Side-chain swaps in a minibinder against a YciI family protein

The starting design was a 63-residue minibinder with a helix and three strands at its interface with a YciI family protein from Alloalcanivorax. No experiments back the binding described here; structures and outcomes are all predictions.

Target sequence: MDYICLVYVDENRLASLPRAERDTLLAKTCDYRQALITEQHYQWGQWLPSARLATTLRHRDGGLRLRDGAAVPGDRQLALVVLLRARDLDQALRLAAGLPLVRLGCVEVRPLSEPAPWSRQGDAQGREAFVD

Starting design: SDVIVVIIFFEGADDPEAVASYERFRAELDRRINALGYRLVRAFELPESPDEGMALYFWERRQ

Computed backbone of the complex, before any changes:
Amino acid sequence: MDYICLVYVDENRLASLPRAERDTLLAKTCDYRQALITEQHYQWGQWLPSARLATTLRHRDGGLRLRDGAAVPGDRQLALVVLLRARDLDQALRLAAGLPLVRLGCVEVRPLSEPAPWSRQGDAQGREAFVD
Amino acid sequence: SDVIVVIIFFEGADDPEAVASYERFRAELDRRINALGYRLVRAFELPESPDEGMALYFWERRQ
């Protein structure tokens, strides 16, 4: 079963790390990703730039609204998204907890069902479809 | 850059007209980003409640 991992980090803590510690953290993240690939858990992942570069789009009251900055206030902001394959939620949580960035914040883990339930069952065009 | 990321927070997802408007916007966004030489590689729609949620879309530059 596939699980999405949303990794939130305190951007101030990350930015205040000495360069050597930041370099070590990145190296550990790459090593962990490789271990996940070797064990066939890693499906996909993407780093996000600082939330300071974000623009928030809201669809509300029949219209779209734009706002500079992240939608969620606070110091913890989304920094990494990882898609994992795991046997069950317990395994997914153990794998996600091993992500080195989690010590600077937290990780949210959600199961992804087969595309039909979450991609509007019966939609053959696959507007929510995933690339092979 | 090799990747375009769009994150959308939507409210009113329990209104069929709002949903239809959102779907048209997403389709137009995809067409414009494809015209820049990118292809959609991942889409996640993560509801938080019957009428609110977060969506994440990722495009990568074509080779």
């Amino acid at each position: 079963m596939d699980y999405i991992c949303l990794v939130y980090v305190d951007e101030n803590r990350l930015a205040s790390l000495p360069r050597a510690e930041r370099d070590t953290l990145l190296a550990k993240t790459c090593d962990y990703r490789q271990a996940l690939i070797t064990e066939q858990h890693y499906q996909w992942g993407q780093w996000l730039p600082s939330a300071r570069l974000a623009t928030t789009l809201r669809h509300r009251d029949g219209g779209l609204r734009l706002r500079d900055g992240a939608a969620v206030p606070g110091d913890r902001q989304l920094a990494l998204v990882v898609l994992l394959r795991a046997r069950d939620l317990d395994q997914a949580l153990r794998l996600a907890a091993g992500l080195p960035l989690v010590r600077l914040g937290c990780v949210e883990v959600r199961p992804l069902s087969e595309p039909a339930p979450w991609s509007r069952q019966g939609d053959a065009q696959g507007r929510e479809a995933f690339v092979d | 850059s090799d990747v375009i990321v769009v994150i959308i927070f939507f409210e009113g997802a329990d209104d069929p007209e709002a949903v239809a408007s959102y779907e048209r916007f997403r389709a137009e966004l995809d067409r414009r980003i494809n015209a820049l030489g990118y292809r959609l590689v991942r889409a996640f729609e993560l509801p938080e409640s019957p009428d609110e949620g977060m969506a994440l879309y990722f495009w990568e530059r074509r080779q």

On the binder's first strand, Glu11 formed a backbone hydrogen bond with target His59 and a salt bridge with target Arg60. From the helix, Tyr22 met target His59, and Phe25 met target Leu57 and Leu64. The second strand set Phe44 in a hydrophobic patch and paired Glu48 with target Arg110, while Phe58 on the third strand rested against target Trp44, Gln46 and Val81.

Each design was built on and compared with the best so far, called the working design. Residues belong to the binder unless marked as the target's.

Design 1. F44Y/L46Y/P47I changed the second strand, where Phe44 touched target Ile4, Trp44, Leu83 and Leu112, Leu46 touched target Ile4 and Arg110, and Pro47's backbone hydrogen-bonded to that arginine. Computed binding went down, and no reliable pose emerged. Two added hydroxyls may have been hard to bury, though the swaps were not separated.

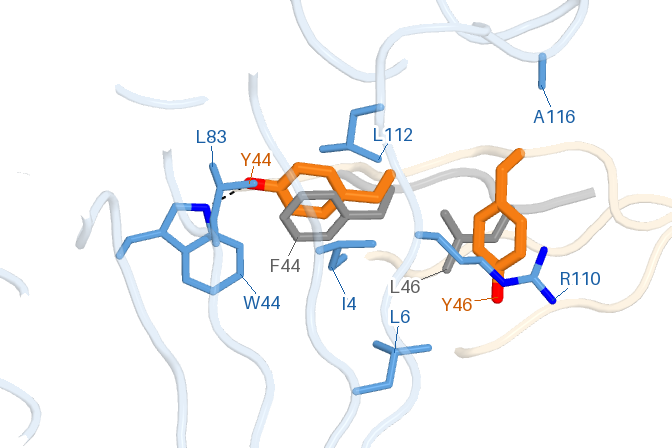
F44Y and L46Y near target Ile4, Trp44 and Arg110, with old side chains gray, new ones orange and target residues blue. These views use one predicted model apiece and draw its polar contacts as dashes; only those that persist from model to model count as bonds in the text.

Design 2. F25H replaced the helix ring lying against target Leu57 and Leu64. Predicted affinity was about the same, and the swap was not kept. Histidine held only the leucine at 64, but the pose shifted, bringing Val6 to target Leu57 and Val19 to target Trp118, which perhaps compensated.

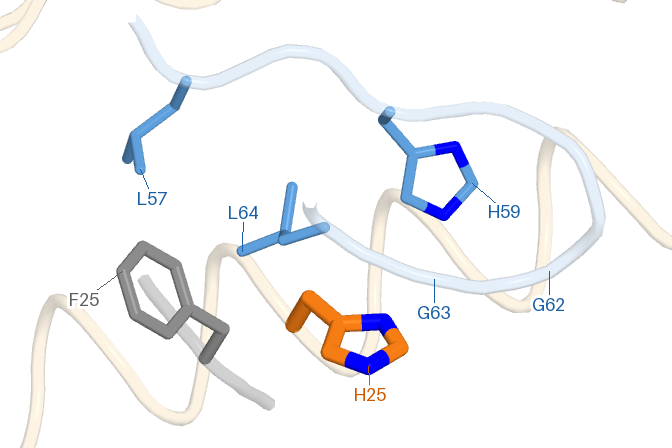
F25H beside target Leu57, His59 and Leu64.

Design 3. L46Y/E48K/E60P altered Leu46, Glu48 with its salt bridge to target Arg110, and Glu60, which grazed target Trp44. The design was predicted to bind more weakly and had no dependable placement. Lysine could have repelled the arginine despite suiting nearby target Glu108, and proline could have disrupted the third strand.

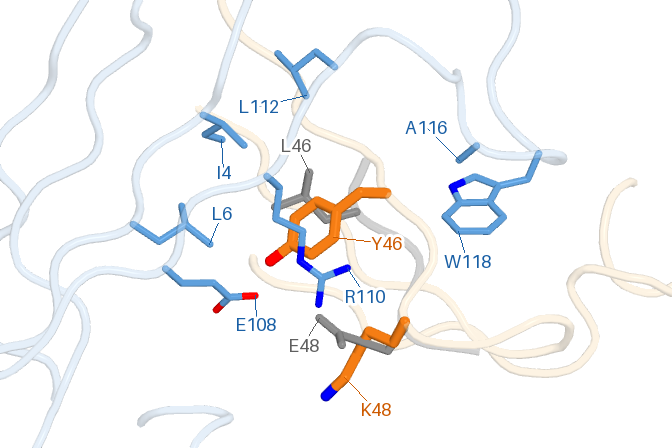
L46Y and E48K near target Ile4, Glu108 and Arg110.

Design 4. V6I/F9L/P47Q changed Val6, which had no steady contact, Phe9, which touched target Ala71, and Pro47, backbone-bonded to target Arg110. Predicted affinity was higher, and this became the working design. Leu9 added contact with target Arg58 and a backbone hydrogen bond to target His59. Gln47 kept the backbone bond and reached target Pro117, while Ile6 brushed target Leu57. Closer strand pairing may have helped, but no single swap could be credited.

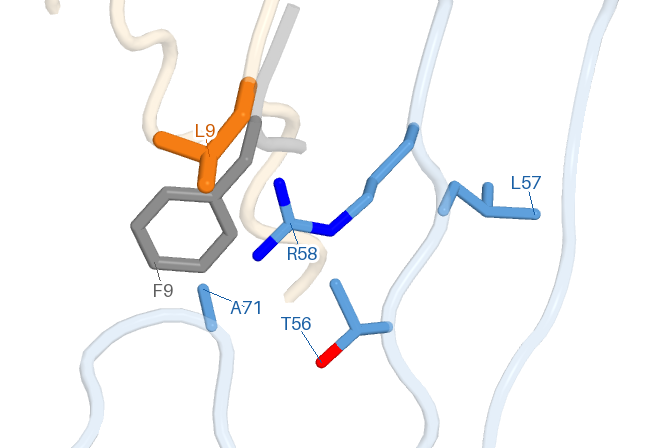
F9L among target Thr56, Leu57, Arg58 and Ala71.

Design 5. F10Y/A13K/R26Q replaced Phe10, against target His59 and Trp118, Ala13, in a loop against the same tryptophan, and Arg26, against target Phe130. Computed binding fell. The pose moved: Tyr10 only skimmed the histidine, Lys13 found no lasting partner, and Gln26 turned to the tryptophan. Losing nonpolar cover on that ring probably contributed.

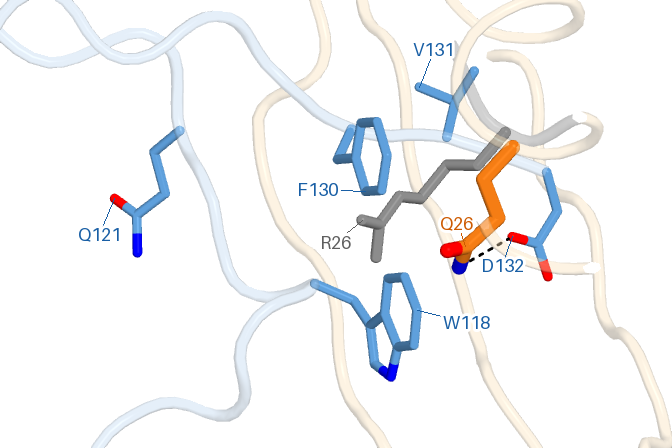
R26Q near target Trp118 and Phe130.

Design 6. Y22E/D30E/E45V changed Tyr22, which touched target His59 and Trp118, Asp30, at the edge of target Phe130, and Glu45, which touched target Trp118 and hydrogen-bonded to target Ser119. Predicted affinity was far lower, with no trustworthy pose. A charge replacing the tyrosine ring between two aromatics was one plausible cause.

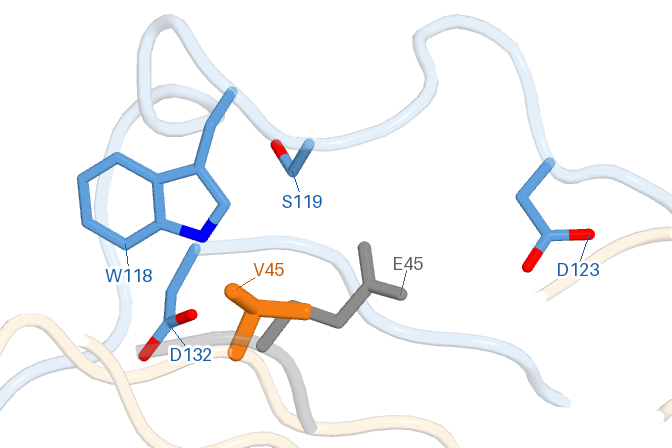
E45V beside target Trp118 and Ser119.

Design 7. L40G removed a second-strand side chain that leaned on target Phe130. Computed binding held level, and the working design stayed. Glycine only grazed target Ala129 and Phe130, suggesting that the leucine's contact had been worth little.

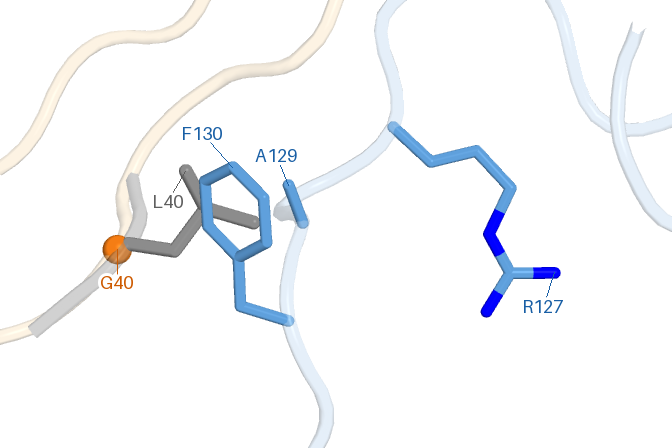
L40G near target Ala129 and Phe130.

Design 8. R42Q/A43K/L46P altered Arg42, against target Trp44 and Gly126, Ala43, against target Phe130, and Leu46, which touched target Arg110 and backbone-bonded to target Trp118. The design was predicted to bind much more weakly and could not be placed reliably. Proline lacks an amide hydrogen and fits strands poorly, making it a suspect among the three.

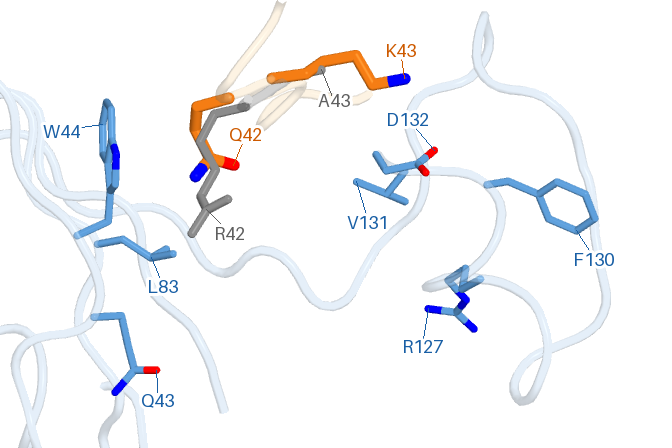
R42Q and A43K near target Trp44 and Phe130.

Design 9. I8Q changed a first-strand residue resting on target Leu57. Predicted affinity was lower. Glutamine kept that contact, so the loss likely reflected a polar amide in a greasy spot, or the removal of a beta-branched residue that favored the strand.

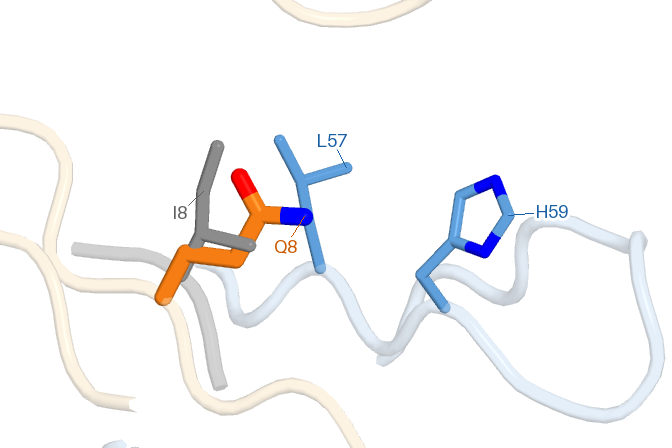
I8Q beside target Leu57 and His59.

Design 10. L9A/S21N/L46F replaced Leu9, against target Arg58 and Ala71, Ser21, at the fringe of target His59, and Leu46, against target Arg110. Computed binding went down. Ala9 lost the alanine contact but added a backbone bond to target Leu57, Asn21 skimmed target His59 and Gly62, and Phe46 reached target Ile4 and Leu6. These mixed changes did not clearly explain the decline.

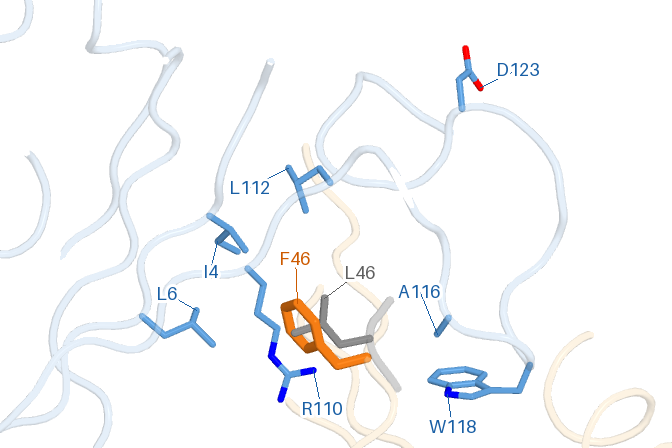
L46F among target Ile4, Leu6 and Arg110.

Design 11. L9F/F25M/L56G changed Leu9 again, along with Phe25, on target Leu64, and Leu56, which lightly met target Leu6, Leu78 and Val81. The design was predicted to bind more weakly. Met25 kept its partner and Gly56 had none. Phe9 touched target Ala71 and Val72 but lost the backbone bond to target His59, so poorer pairing, or a third strand loosened by glycine, may have been responsible.

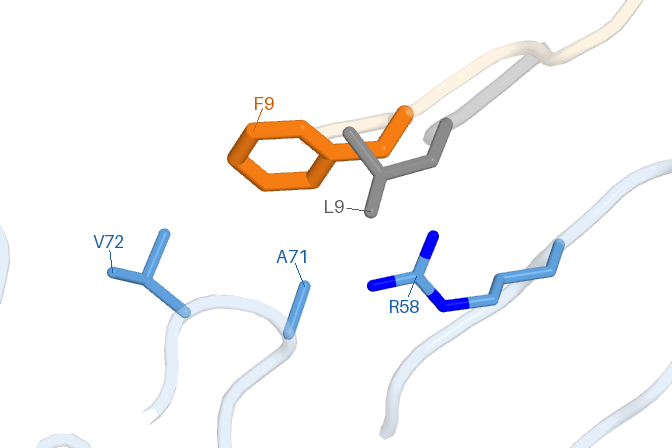
L9F near target Arg58, Ala71 and Val72.

Design 12. A13I/F25H/E60H replaced Ala13, on target Trp118, Phe25, on target Leu64, and Glu60, which brushed target Trp44 and Gln46. Predicted affinity was far higher, and all three swaps were carried forward. Ile13 stayed on the tryptophan, His25 added target His59, and His60 hydrogen-bonded to target Gln46. The pose shifted, and Val5 and Ile7 gained backbone bonds to target Thr55. This longer strand pairing plausibly drove the gain. F25H alone had been neutral on the starting design, so the other swaps or the combination probably mattered.

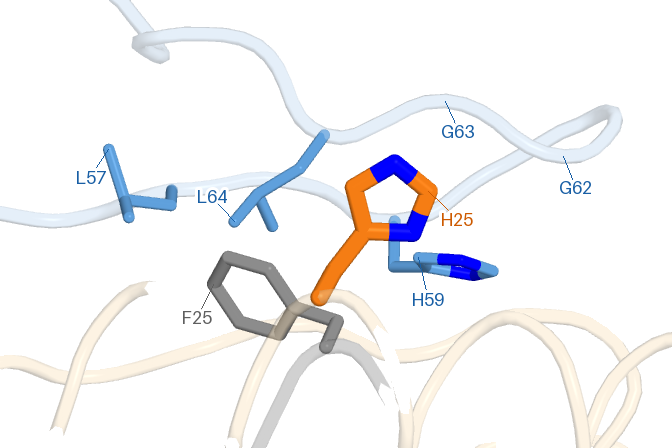
F25H near target Leu57, His59 and Leu64.

Design 13. M54R changed a third-strand residue in slight contact with target Leu6 and Trp118. It was predicted to bind more tightly and became the working design. Arginine hydrogen-bonded to target Tyr8 and formed a salt bridge with target Glu108. These apparently outweighed its closeness to target Arg110 and the loss of two links, Glu11 to target Arg58 and Glu45 to target Ser119.

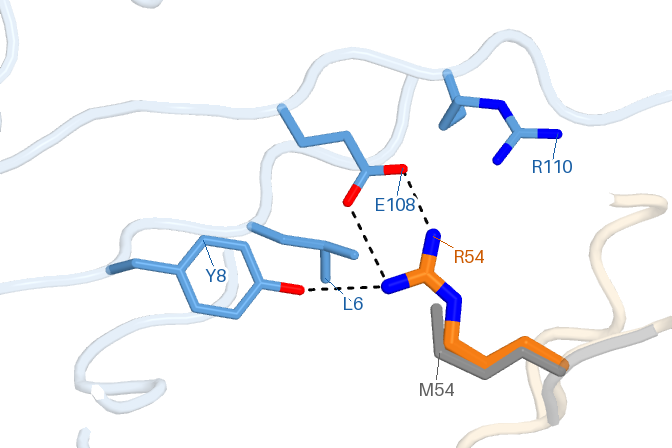
M54R among target Tyr8, Glu108 and Arg110.

Design 14. L40I altered Leu40, which by then had no steady target contact. Predicted affinity was essentially unchanged, and the swap was set aside. Isoleucine just reached target Val131, consistent with a peripheral position.

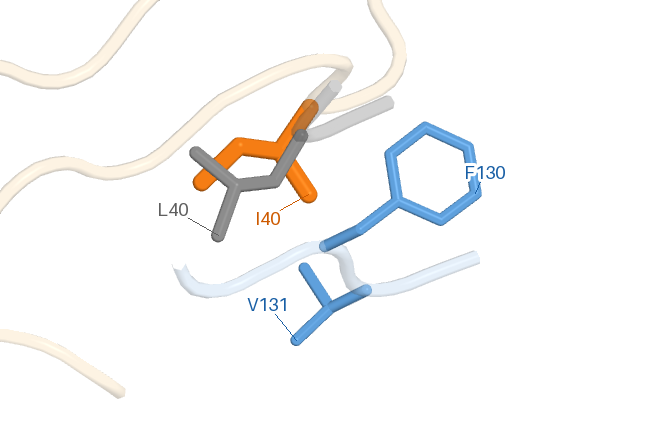
L40I near target Phe130 and Val131.

Design 15. I7Y/E11H/F44I replaced Ile7, against target Thr56, Glu11, salt-bridged to target Arg60, and Phe44, in its hydrophobic patch. Computed binding dropped. The backbone bonds survived, but Tyr7 lost the threonine, His11 traded the salt bridge for hydrogen bonds to target Arg58 and Arg60, and Ile44 retained only target Ile4. The underfilled patch and the missing charge were both likely costs.

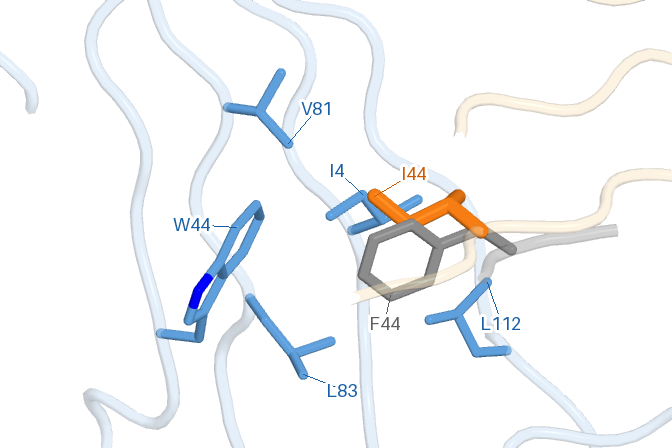
F44I among target Ile4, Trp44, Leu83 and Leu112.

Design 16. Y22W/E45M/E48D changed Tyr22, against target His59 and Trp118, Glu45, against the same tryptophan, and Glu48, paired with target Arg110. The design was predicted to bind far more weakly. Met45 and Asp48 kept their partners, while Trp22 exchanged the tryptophan for target Leu64. Val5 lost target Leu53 and Ala54 and its backbone bond to target Thr55, so the larger ring may have pried the strand pairing open.

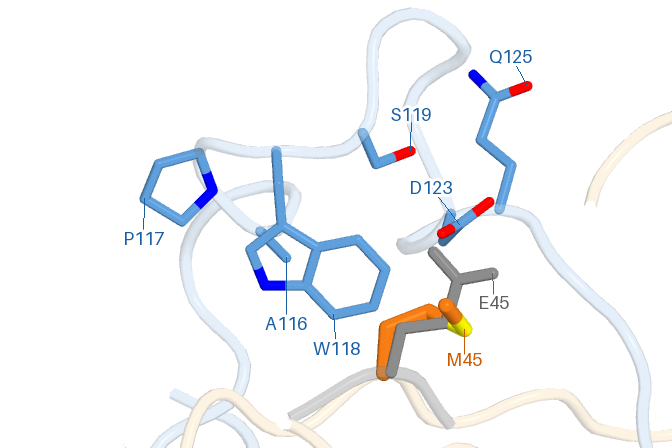
E45M beside target Trp118 and Ser119.

Design 17. L40M revisited Leu40, still without a steady partner. Computed binding barely moved, and leucine was retained. Methionine found no partner either, again suggesting that this position contributed little.

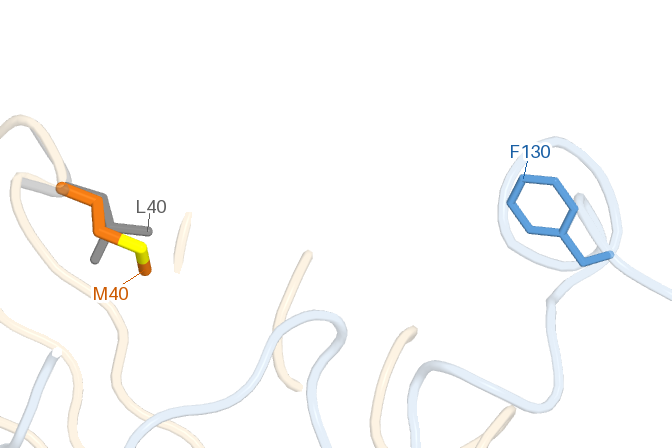
L40M near target Phe130.

Design 18. V5I/R42Y/L46E altered Val5, nestled against target Leu48, Leu53 and Ala54, Arg42, on target Trp44, and Leu46, on target Arg110. Predicted affinity was much lower, and no credible pose was found. Crowding at position 5 or an acid beside the hydrophobic patch could have been the cause, but no contacts were available to decide.

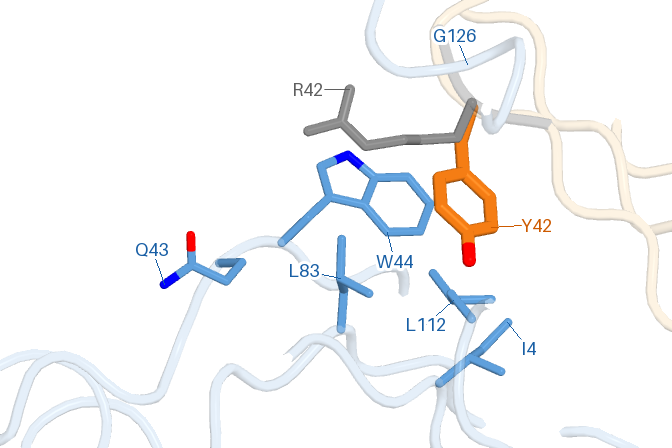
R42Y near target Gln43 and Trp44, with the variant laid onto the earlier design's pose.

Design 19. I8L replaced Ile8, now resting on target Leu64, with its isomer. Computed binding went down. Leucine kept the contact, but Val5 lost target Leu53, Ile7 lost target Thr56, and Ala55 lost target Trp118. Since glutamine had also fared worse here, isoleucine's beta-branched shape probably mattered beyond its hydrophobicity.

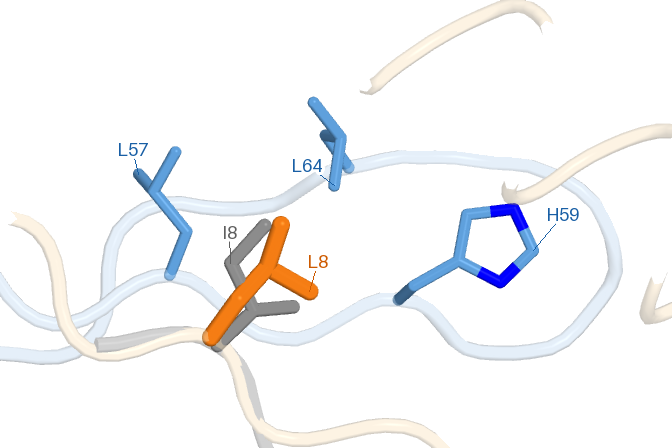
I8L beside target Leu57, His59 and Leu64.

The best overall was design 13, carrying V6I/F9L/A13I/F25H/P47Q/M54R/E60H. It had a confidently modelled interface and was predicted to bind far more tightly than the start.

Final design: SDVIVIIILFEGIDDPEAVASYERHRAELDRRINALGYRLVRAFELQESPDEGRALYFWHRRQ

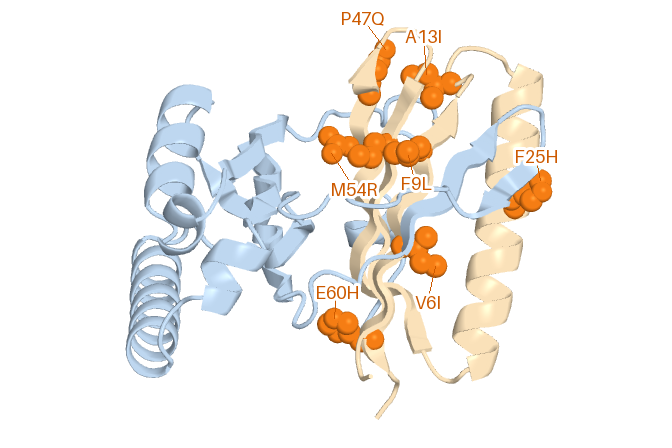
The whole final complex, with the target pale blue, the binder pale orange and side chains that differ from the start as orange spheres.

The predictions favored a binder whose first strand paired with the target backbone from Thr55 to His59. That strand carried nonpolar Val5, Ile7 and Leu9, with beta-branched Ile8 against target Leu64 and an acid at 11 facing target Arg60. Nearby, Phe10, Ile13 and Tyr22 covered target Trp118, and His25 met target His59.

Across the sheet, the favored design used aromatic Phe44 and Phe58 around target Trp44, with His60 hydrogen-bonding to target Gln46. The charged region took a complementary pair: Glu48 for target Arg110, and Arg54 for target Glu108 and Tyr8. M54R was the only swap that raised predicted affinity on its own, and position 40 was indifferent to every replacement tried.

The predictions argued most directly against glutamine or leucine at position 8. Replacing Tyr22, Phe44, Leu46 or Glu48, or putting proline or glycine into the contacting part of a strand, also accompanied weaker computed binding, although those swaps were only tried in combination.